Biochemist: The target is a beta/gamma crystallin 'Greek key' domain-containing protein from ray-finned fish, possibly just one domain of it.

Its sequence: MELFEGADFADQCVEVCEDVPFLQGRGLTKNCINSLKVYGDGAWVLYEEPNFRGRMYIVERGDYSSHVEWQAQNPNIQSIRRVVNYF

The starting antibody Fv: VH: QVQLVQSGAEVRKPGASVTVSCKTSGYNFLAFSSVWVRQAPGQGLEWMGVITPKADDTYFAQKFKGRVTLTRDTSTSTVFMELSSLRSDDTAIYYCARITLGLRDEIIYRIIDFWGQGTLVTVSS VL: DIVMTQSPLSLPVTPGEAASISCRSSQSLLLNEDNIFLDWYLQKPGQSPQLLIYLSSDRFTGVPHRFSGSGSGTEFTLKISRVEAEDVGVYYCMQTLKGGTFGQGTKVEIK

Co-folded model of the target and the binder:
């Protein structure tokens, strides 16, 4: 999964392949994510707080050009977790 | 208010194709999967297939593979179901519906929480 | 494909009495200890279906507490503790582990 601080895949970017309990320790300068790309057949949970806490959002395979596309009212994301997506 | 509004009734001859549209409102179309379910007259519900909101990934019941196509138009928040090579036993009410995702023990589960009004498709010679 | 079998297919009930509907799957719907991929739907006469129960036992928002679900593995039950006139319709179980499959339906009627 690729995470972008700006909308439309702009600004600072981080690629992740595993759970990240503190995203801002991975080279992001803000506690916000405004766009992302999910690759493969897995899914991810985005959390507003570090250590998989706070309000959460599920994202599936595909491109999310702004935070409203995962139904968030703000871009505040500080941790992420990989989850199993059964069909 | 979440709404799924389907196109009007259709009549087709065997061997033709039909497309049913499902216009959505009151939610972010790009955030929810859409599912199609049909019901023949006097019969039970039959799950047909699903399309995902971002990648347009599709999954179909084995019975419908090769005959059903699901597509989306994000500019109009509309899902389309096309059924080809129609037979008389395809006469049914066709429903579109919204899938909401939840999480339990790191596994995604899916529920169908809002349904369209249904579209009658009649296949007769 | 997973086969879903309901019984009974027709269930006439007296208002105020309890009702019980059984559902059986051809494969286990339990994934790990907590994920039971079985939902229940009600289709009232002339209406689109509506969700009642998900994950075998969880009531959907706004569903009255007289509806309860139970079961795991391959055997599941929906109970209505006191049937009301508004509960008339066809009840469907649905597996959600591999796409979806509905049972045949159980028609609940007031006798």
């Amino acid at each position: 999964m690729e995470l972008f601080e700006g909308a439309d895949f702009a600004d600072q970017c981080v690629e992740v392949c595993e759970d990240v309990p503190f995203l801002q320790g991975r080279g992001l300068t803000k506690n916000c994510i405004n766009s992302l790309k999910v690759y493969g057949d897995g899914a991810w949970v985005l959390y507003e707080e570090p250590n998989f806490r706070g309000r959460m959002y599920i994202v599936e395979r595909g491109d999310y050009s702004s935070h409203v596309e995962w139904q968030a009212q703000n871009p505040n994301i500080q941790s992420i977790r990989r989850v199993v997506n059964y069909f | 208010q979440v709404q799924l509004v389907q196109s009007g009734a259709e009549v087709r001859k065997p061997g033709a194709s039909v497309t049913v549209s499902c216009k959505t409102s009151g939610y972010n179309f790009l955030a929810f999967s859409s599912v199609w379910v049909r019901q023949a007259p006097g019969q039970g519900l039959e799950w047909m297939g699903v399309i995902t909101p971002k990648a347009d990934d599709t999954y179909f019941a084995q019975k419908f593979k090769g005959r059903v196509t699901l597509t989306r138009d994000t500019s109009t928040s509309t899902v389309f179901m096309e059924l080809s090579s129609l037979r008389s036993d395809d006469t049914a009410i066709y429903y579109c519906a919204r899938i909401t995702l939840g999480l339990r023990d790191e596994i995604i589960y899916r529920i169908i929480d809002f349904w369209g009004q249904g579209t009658l498709v009649t296949v007769s010679s | 494909d997973i086969v879903m079998t309901q019984s009974p297919l027709s269930l006439p009930v007296t208002p105020g009495e309890a009702a019980s509907i059984s559902c059986r799957s051809s494969q286990s719907l339990l994934l790990n200890e907590d994920n039971i991929f079985l939902d229940w739907y009600l289709q009232k006469p002339g209406q689109s279906p509506q969700l009642l129960i998900y994950l075998s036992s969880d009531r959907f928002t706004g569903v009255p507490h007289r509806f309860s679900g139970s079961g795991s593995g391959t055997e599941f039950t929906l109970k209505i503790s006191r049937v009301e006139a508004e509960d008339v319709g066809v009840y469907y179980c649905m597996q959600t582990l591999k796409g979806g499959t509905f049972g045949q339906g159980t028609k609940v009627e007031i006798k």

Where is the site?

Structural biologist: It spans strands and loops around target Ile58 and Glu60, a short helix holding Glu69, and the tail from Arg81 to Phe87. All structures and changes in binding here are computed, not measured. Numbering is sequential along each chain. Antibody residues are marked heavy or light, and the rest are the target's.

Biochemist: What do heavy Ala55Ser and Ile107Ser do?

Structural biologist: The variant scores below the parent, our best design so far. Heavy Ser55 still touches Arg61, and heavy Ser107, in CDR-H3, adds a hydrogen bond to Tyr86. That bond may not repay the loss of isoleucine's hydrophobic bulk.

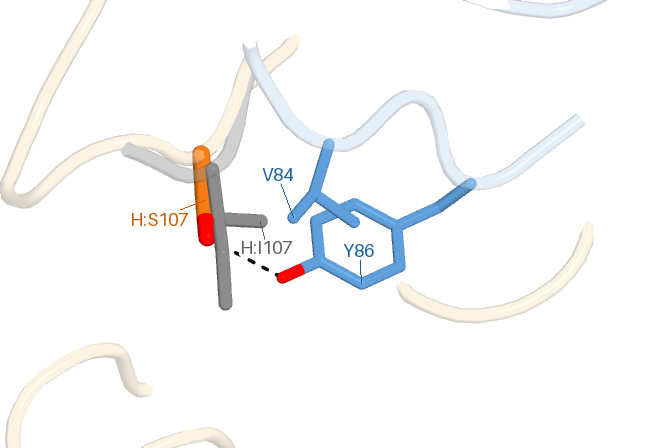
Heavy Ile107Ser near Val84 and Tyr86, with old side chains gray, new ones orange and target residues blue. Each close-up shows one of several predicted models, with close polar atoms joined by dashes; the description keeps to bonds found in a majority of the models.

Biochemist: And heavy Ala55Asn with Arg110Leu?

Structural biologist: Binding is predicted to be far worse, and no reliable pose emerges. In the parent, heavy Arg110 forms a salt bridge with Glu60, hydrogen-bonds to Asn85 and the Tyr86 backbone, and lies against Phe87. Leucine cannot supply those polar links, though the asparagine near Arg61 may share the blame.

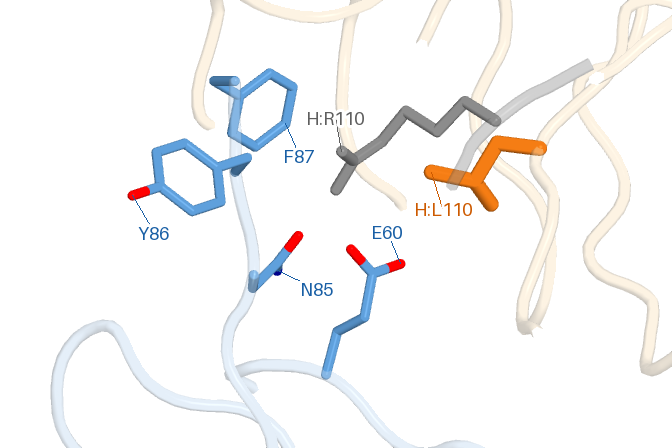
Heavy Arg110Leu laid onto the parent's pose, with Glu60, Asn85, Tyr86 and Phe87.

Biochemist: What about heavy Lys54Arg and Tyr109Phe with light Phe37His?

Structural biologist: The calculation disfavors them. In CDR-H2, arginine keeps lysine's salt bridge to Glu69 and hydrogen bond to the Asp63 backbone, but loses some packing against Asp63. The other positions make no lasting target contact, so the cause is unclear.

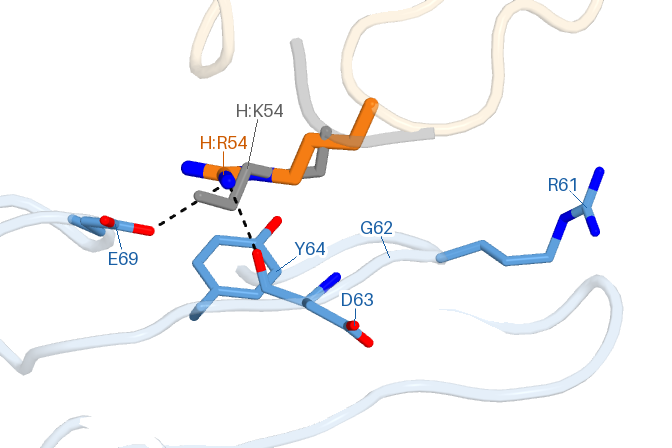
Heavy Lys54Arg beside Asp63, Tyr64 and Glu69.

Biochemist: Heavy Glu106Leu with light Gly99Leu?

Structural biologist: These are predicted to boost binding, and the variant becomes the parent. Heavy Leu106 gives up a salt bridge to Arg81 but rests against both Arg81 and Val83, keeping the backbone hydrogen bond to Val84. Light Leu99 in CDR-L3 meets Phe87, which glycine only grazed, and heavy Ile107 moves from Tyr86 to Val84. Either leucine could help by covering hydrophobic surface.

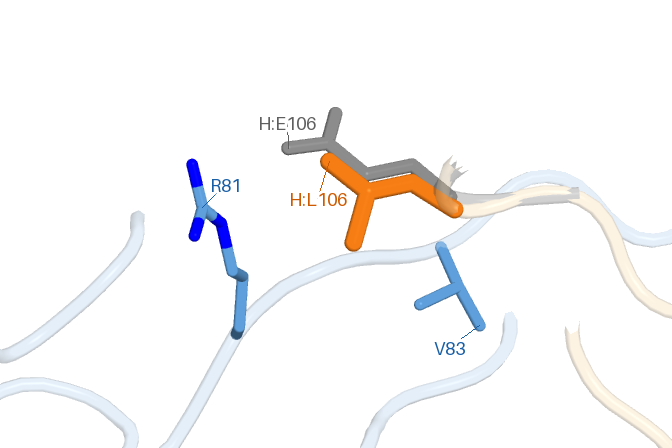
Heavy Glu106Leu with Arg81 and Val83.

Biochemist: How do heavy Leu30Asn, Ser33Ala and Leu106Asn fare?

Structural biologist: They score level with the parent, which stays. Heavy Asn106 trades Val83 packing for a hydrogen bond to the Arg82 backbone, heavy Ala33 meets Phe87, and heavy Asn30 loses a faint touch on Glu69. The pose shifts, gaining CDR-H2 contacts with Glu60 and shedding CDR-H1 contacts with Val68 and Gln71, perhaps an even exchange.

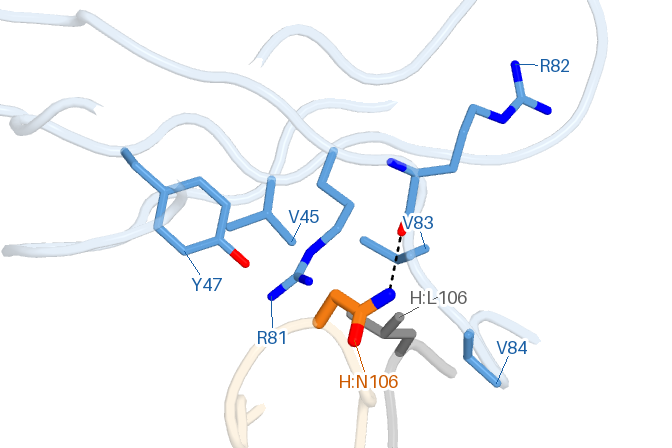
Heavy Leu106Asn near Arg81, Arg82, Val83 and Val84.

Biochemist: Suppose heavy Lys54Arg comes with heavy Ile108Leu.

Structural biologist: That is predicted to bind worse. The arginine still pairs with Glu69, and the leucine keeps isoleucine's contacts with Ile58, Val83, Val84 and Asn85. However, CDR-H1 loses its hold on Val68 and Gln71, so altered side-chain shapes may change how the antibody sits.

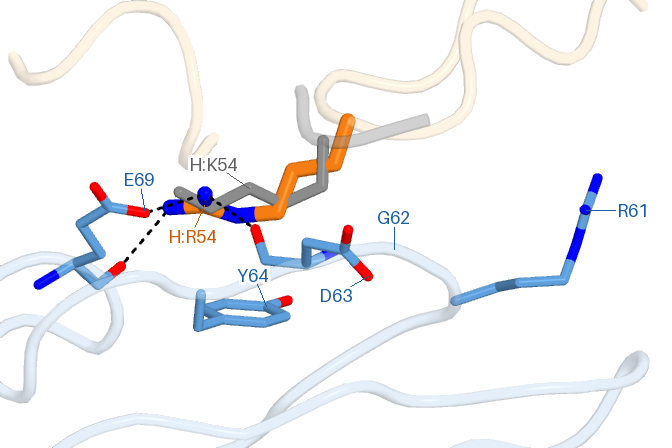
Heavy Lys54Arg with Asp63, Tyr64 and Glu69.

Biochemist: Heavy Phe32Tyr and Tyr59Leu?

Structural biologist: The calculation has no real preference, so the parent stands. Heavy Tyr32 adds a hydrogen bond to its contact with Gln71, while heavy Leu59 touches Phe87 as tyrosine did. A hydrogen bond often earns little when water can offer the same.

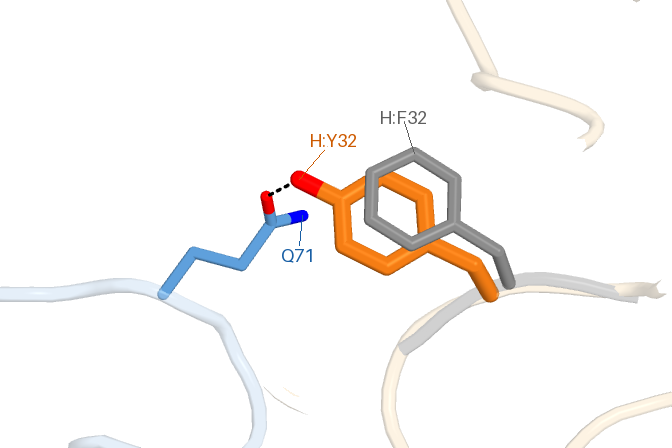
Heavy Phe32Tyr beside Gln71.

Biochemist: What happens with heavy Phe32Asn and Leu101Pro?

Structural biologist: They are predicted to diminish binding. The smaller asparagine hardly reaches Gln71, and the proline keeps Ile58 but loses Glu60. Despite some gains elsewhere, heavy Leu103 and Leu106 leave Val83, and heavy Ile108 loses its backbone bond to Val84. Proline's constrained backbone may distort CDR-H3.

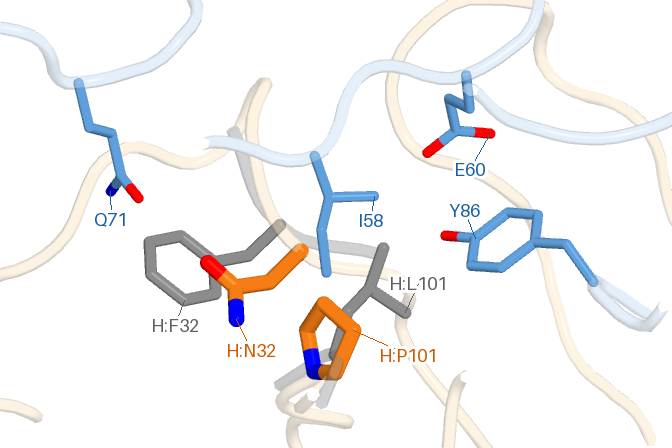
Heavy Leu101Pro and Phe32Asn with Ile58, Glu60 and Gln71.

Biochemist: Heavy Pro53Asp and Asp57Asn with light Leu97Phe?

Structural biologist: This scores far below the parent, with no dependable pose. Heavy Asn57 lacks the charge that paired with Arg61, and heavy Asp53 would put an acid near Glu60. Both plausibly hurt, but a larger light Phe97 near Tyr86 could too.

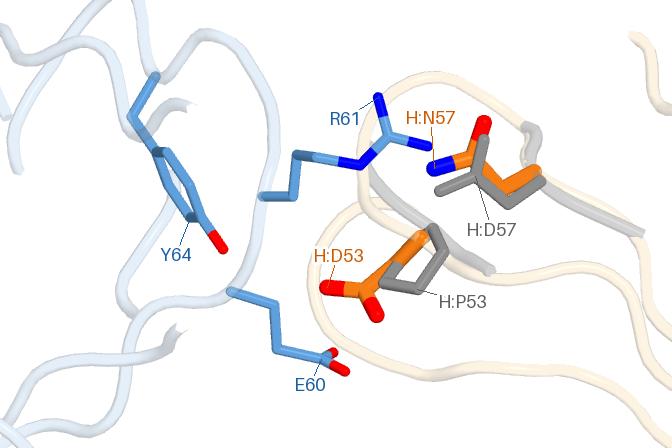
Heavy Asp57Asn and Pro53Asp laid onto the parent's pose, with Glu60, Arg61 and Tyr64.

Biochemist: And heavy Asp57Ser and Ile108Phe with light Leu31Phe?

Structural biologist: The calculation strongly disfavors them. The Arg61 salt bridge becomes a hydrogen bond. Heavy Phe108 reaches Val45 and Met56 but loses Asn85 and the Val84 backbone bond, while light Phe31 moves from Tyr86 to Val84. The pose shifts and CDR-H1 loses contacts, suggesting the rings may be too bulky.

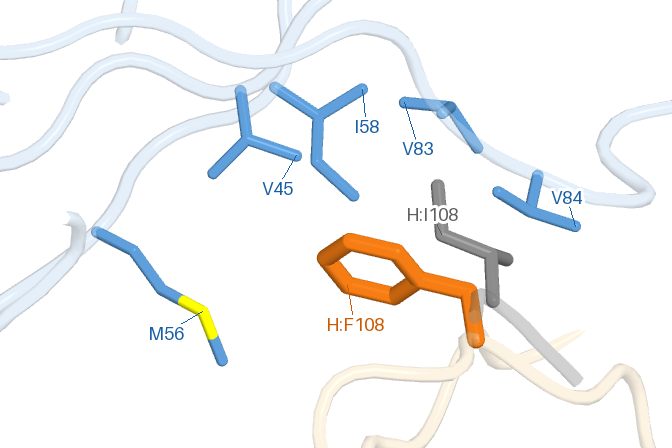
Heavy Ile108Phe, with the old binder laid onto the new pose, near Val45, Met56, Ile58, Val83 and Val84.

Biochemist: Heavy Ala31Thr and Ile107Leu with light Leu97Trp?

Structural biologist: Together they are predicted to bind worse. The heavy substitutions keep their respective contacts with Gln71 and Val84, and the tryptophan reaches Asn85. Yet heavy Asn28 loses its hydrogen bond to the Val68 backbone and heavy Phe32 leaves Gln71, possibly because of the added bulk.

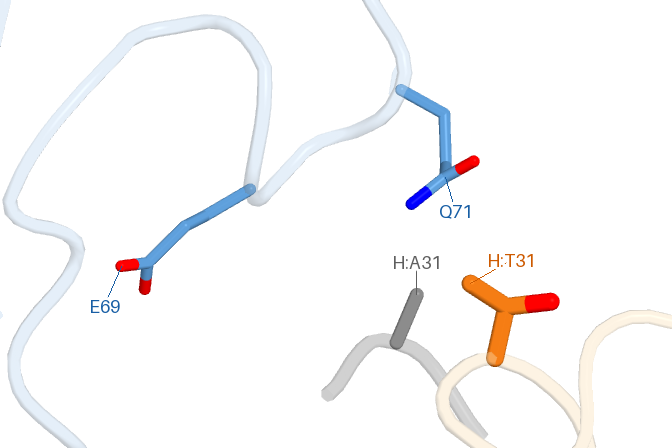
Heavy Ala31Thr near Glu69 and Gln71.

Biochemist: What of heavy Asn28Thr, Thr52Lys and Ala55Ser?

Structural biologist: This variant scores above the parent and replaces it. Heavy Lys52 keeps threonine's contact with Phe87 and adds a salt bridge to Glu60. Heavy Thr28 drops the Val68 hydrogen bond, heavy Ser55 only brushes Arg61, and heavy Ile107 eases off Val84. The new charge pair is the likeliest benefit, though it is not isolated.

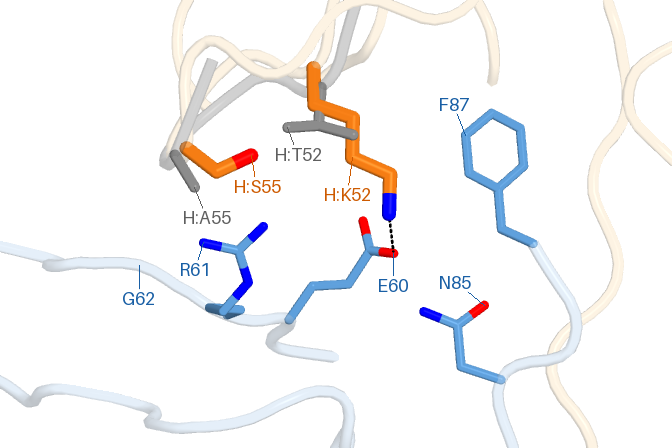
Heavy Thr52Lys and Ala55Ser with Glu60, Arg61 and Phe87.

Biochemist: Heavy Ile99Glu with Ile108Leu?

Structural biologist: The pair is predicted to diminish binding. The leucine retains the old contacts and the glutamate makes no stable ones, but heavy Arg110 loses its hydrogen bond to Asn85. Either substitution might unsettle CDR-H3.

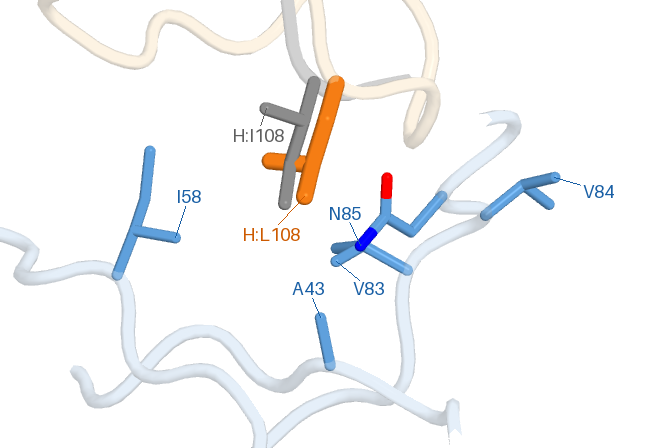
Heavy Ile108Leu among Ile58, Val83, Val84 and Asn85.

Biochemist: Heavy Leu30Gln and Phe32Leu?

Structural biologist: Predicted binding is about unchanged, and neither is kept. Heavy Gln30 gains contact with Glu69, heavy Ile107 returns to Tyr86, and heavy Leu32 still meets Gln71. An aromatic ring seems unnecessary there.

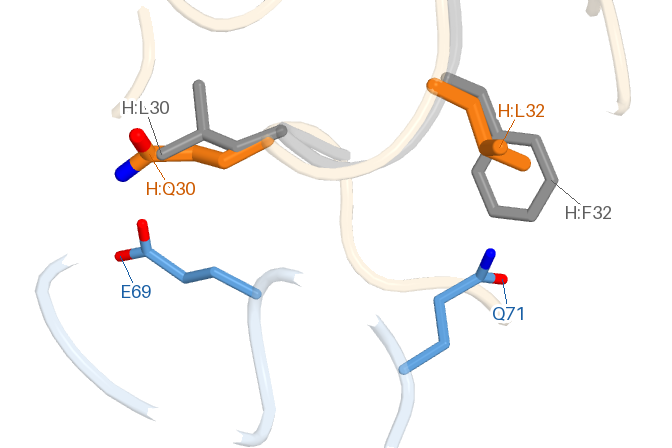
Heavy Phe32Leu and Leu30Gln with Glu69 and Gln71.

Biochemist: How about heavy Asp56Gly and Ile108Leu with light Asn32Gly?

Structural biologist: They score below the parent. Neither glycine position holds the target before or after, though glycines may loosen their loops. Heavy Leu108 keeps its partners, but heavy Leu106 loses Val83. Every variant with heavy Leu108 is disfavored, hinting that isoleucine's branching fits better, although other substitutions always accompany it.

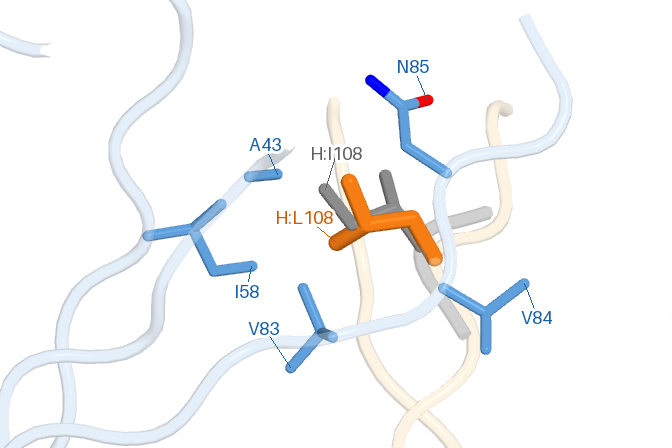
Heavy Ile108Leu with Ala43, Ile58, Val83 and Asn85.

Biochemist: And heavy Lys54Arg and Ile107Ser with light Phe37His?

Structural biologist: These are disfavored by the calculation. Arginine keeps the Glu69 salt bridge and adds contacts with Gly62 and the Glu69 backbone. Heavy Ser107 skims Val84 as isoleucine did, and light His37 loses a marginal touch on Tyr86. The contacts do not explain the decline, but each substitution also appears in an earlier disfavored variant.

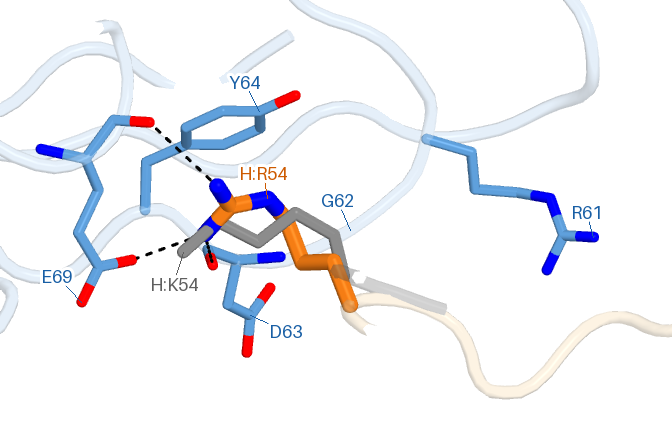
Heavy Lys54Arg near Gly62, Asp63, Tyr64 and Glu69.

Biochemist: Which design is best overall?

Structural biologist: The one carrying heavy Asn28Thr, Thr52Lys, Ala55Ser and Glu106Leu with light Gly99Leu. It is predicted to bind far better than the start, with moderate confidence in its interface.

Its sequence: VH: QVQLVQSGAEVRKPGASVTVSCKTSGYTFLAFSSVWVRQAPGQGLEWMGVIKPKSDDTYFAQKFKGRVTLTRDTSTSTVFMELSSLRSDDTAIYYCARITLGLRDLIIYRIIDFWGQGTLVTVSS VL: DIVMTQSPLSLPVTPGEAASISCRSSQSLLLNEDNIFLDWYLQKPGQSPQLLIYLSSDRFTGVPHRFSGSGSGTEFTLKISRVEAEDVGVYYCMQTLKLGTFGQGTKVEIK

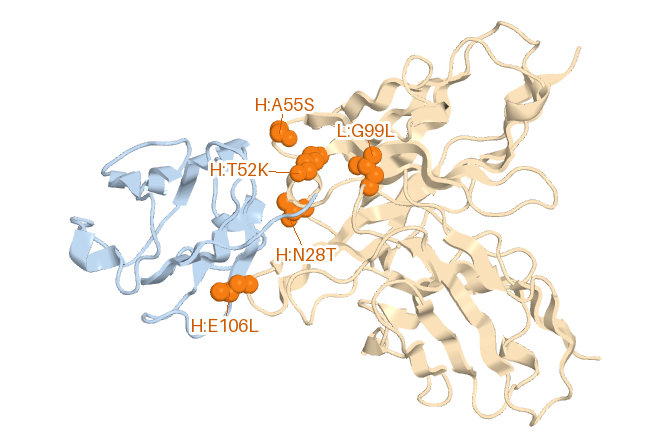
The final complex, target pale blue and binder pale orange, with changed side chains as orange spheres.

Biochemist: So what does this target want?

Structural biologist: The predictions favor a hydrophobic CDR-H3, with heavy Leu101, Leu103, Leu106 and Ile108 covering Val45, Met56, Ile58 and Val83, and backbone hydrogen bonds to Val84. Light Leu31 and Leu99 cover Tyr86 and Phe87. They also favor matched charges: heavy Lys52 and Arg110 at Glu60, heavy Lys54 at Glu69, and heavy Asp57 at Arg61. The Arg81 salt bridge appears dispensable, and heavy positions 30, 32 and 59 tolerate some change.

Since the substitutions come in groups, the warnings are inferences. The predictions argue against neutralizing heavy Asp57 or Arg110, placing an acid near Glu60, putting proline at heavy 101, or replacing heavy Lys54, Ile107 or Ile108, even with close relatives.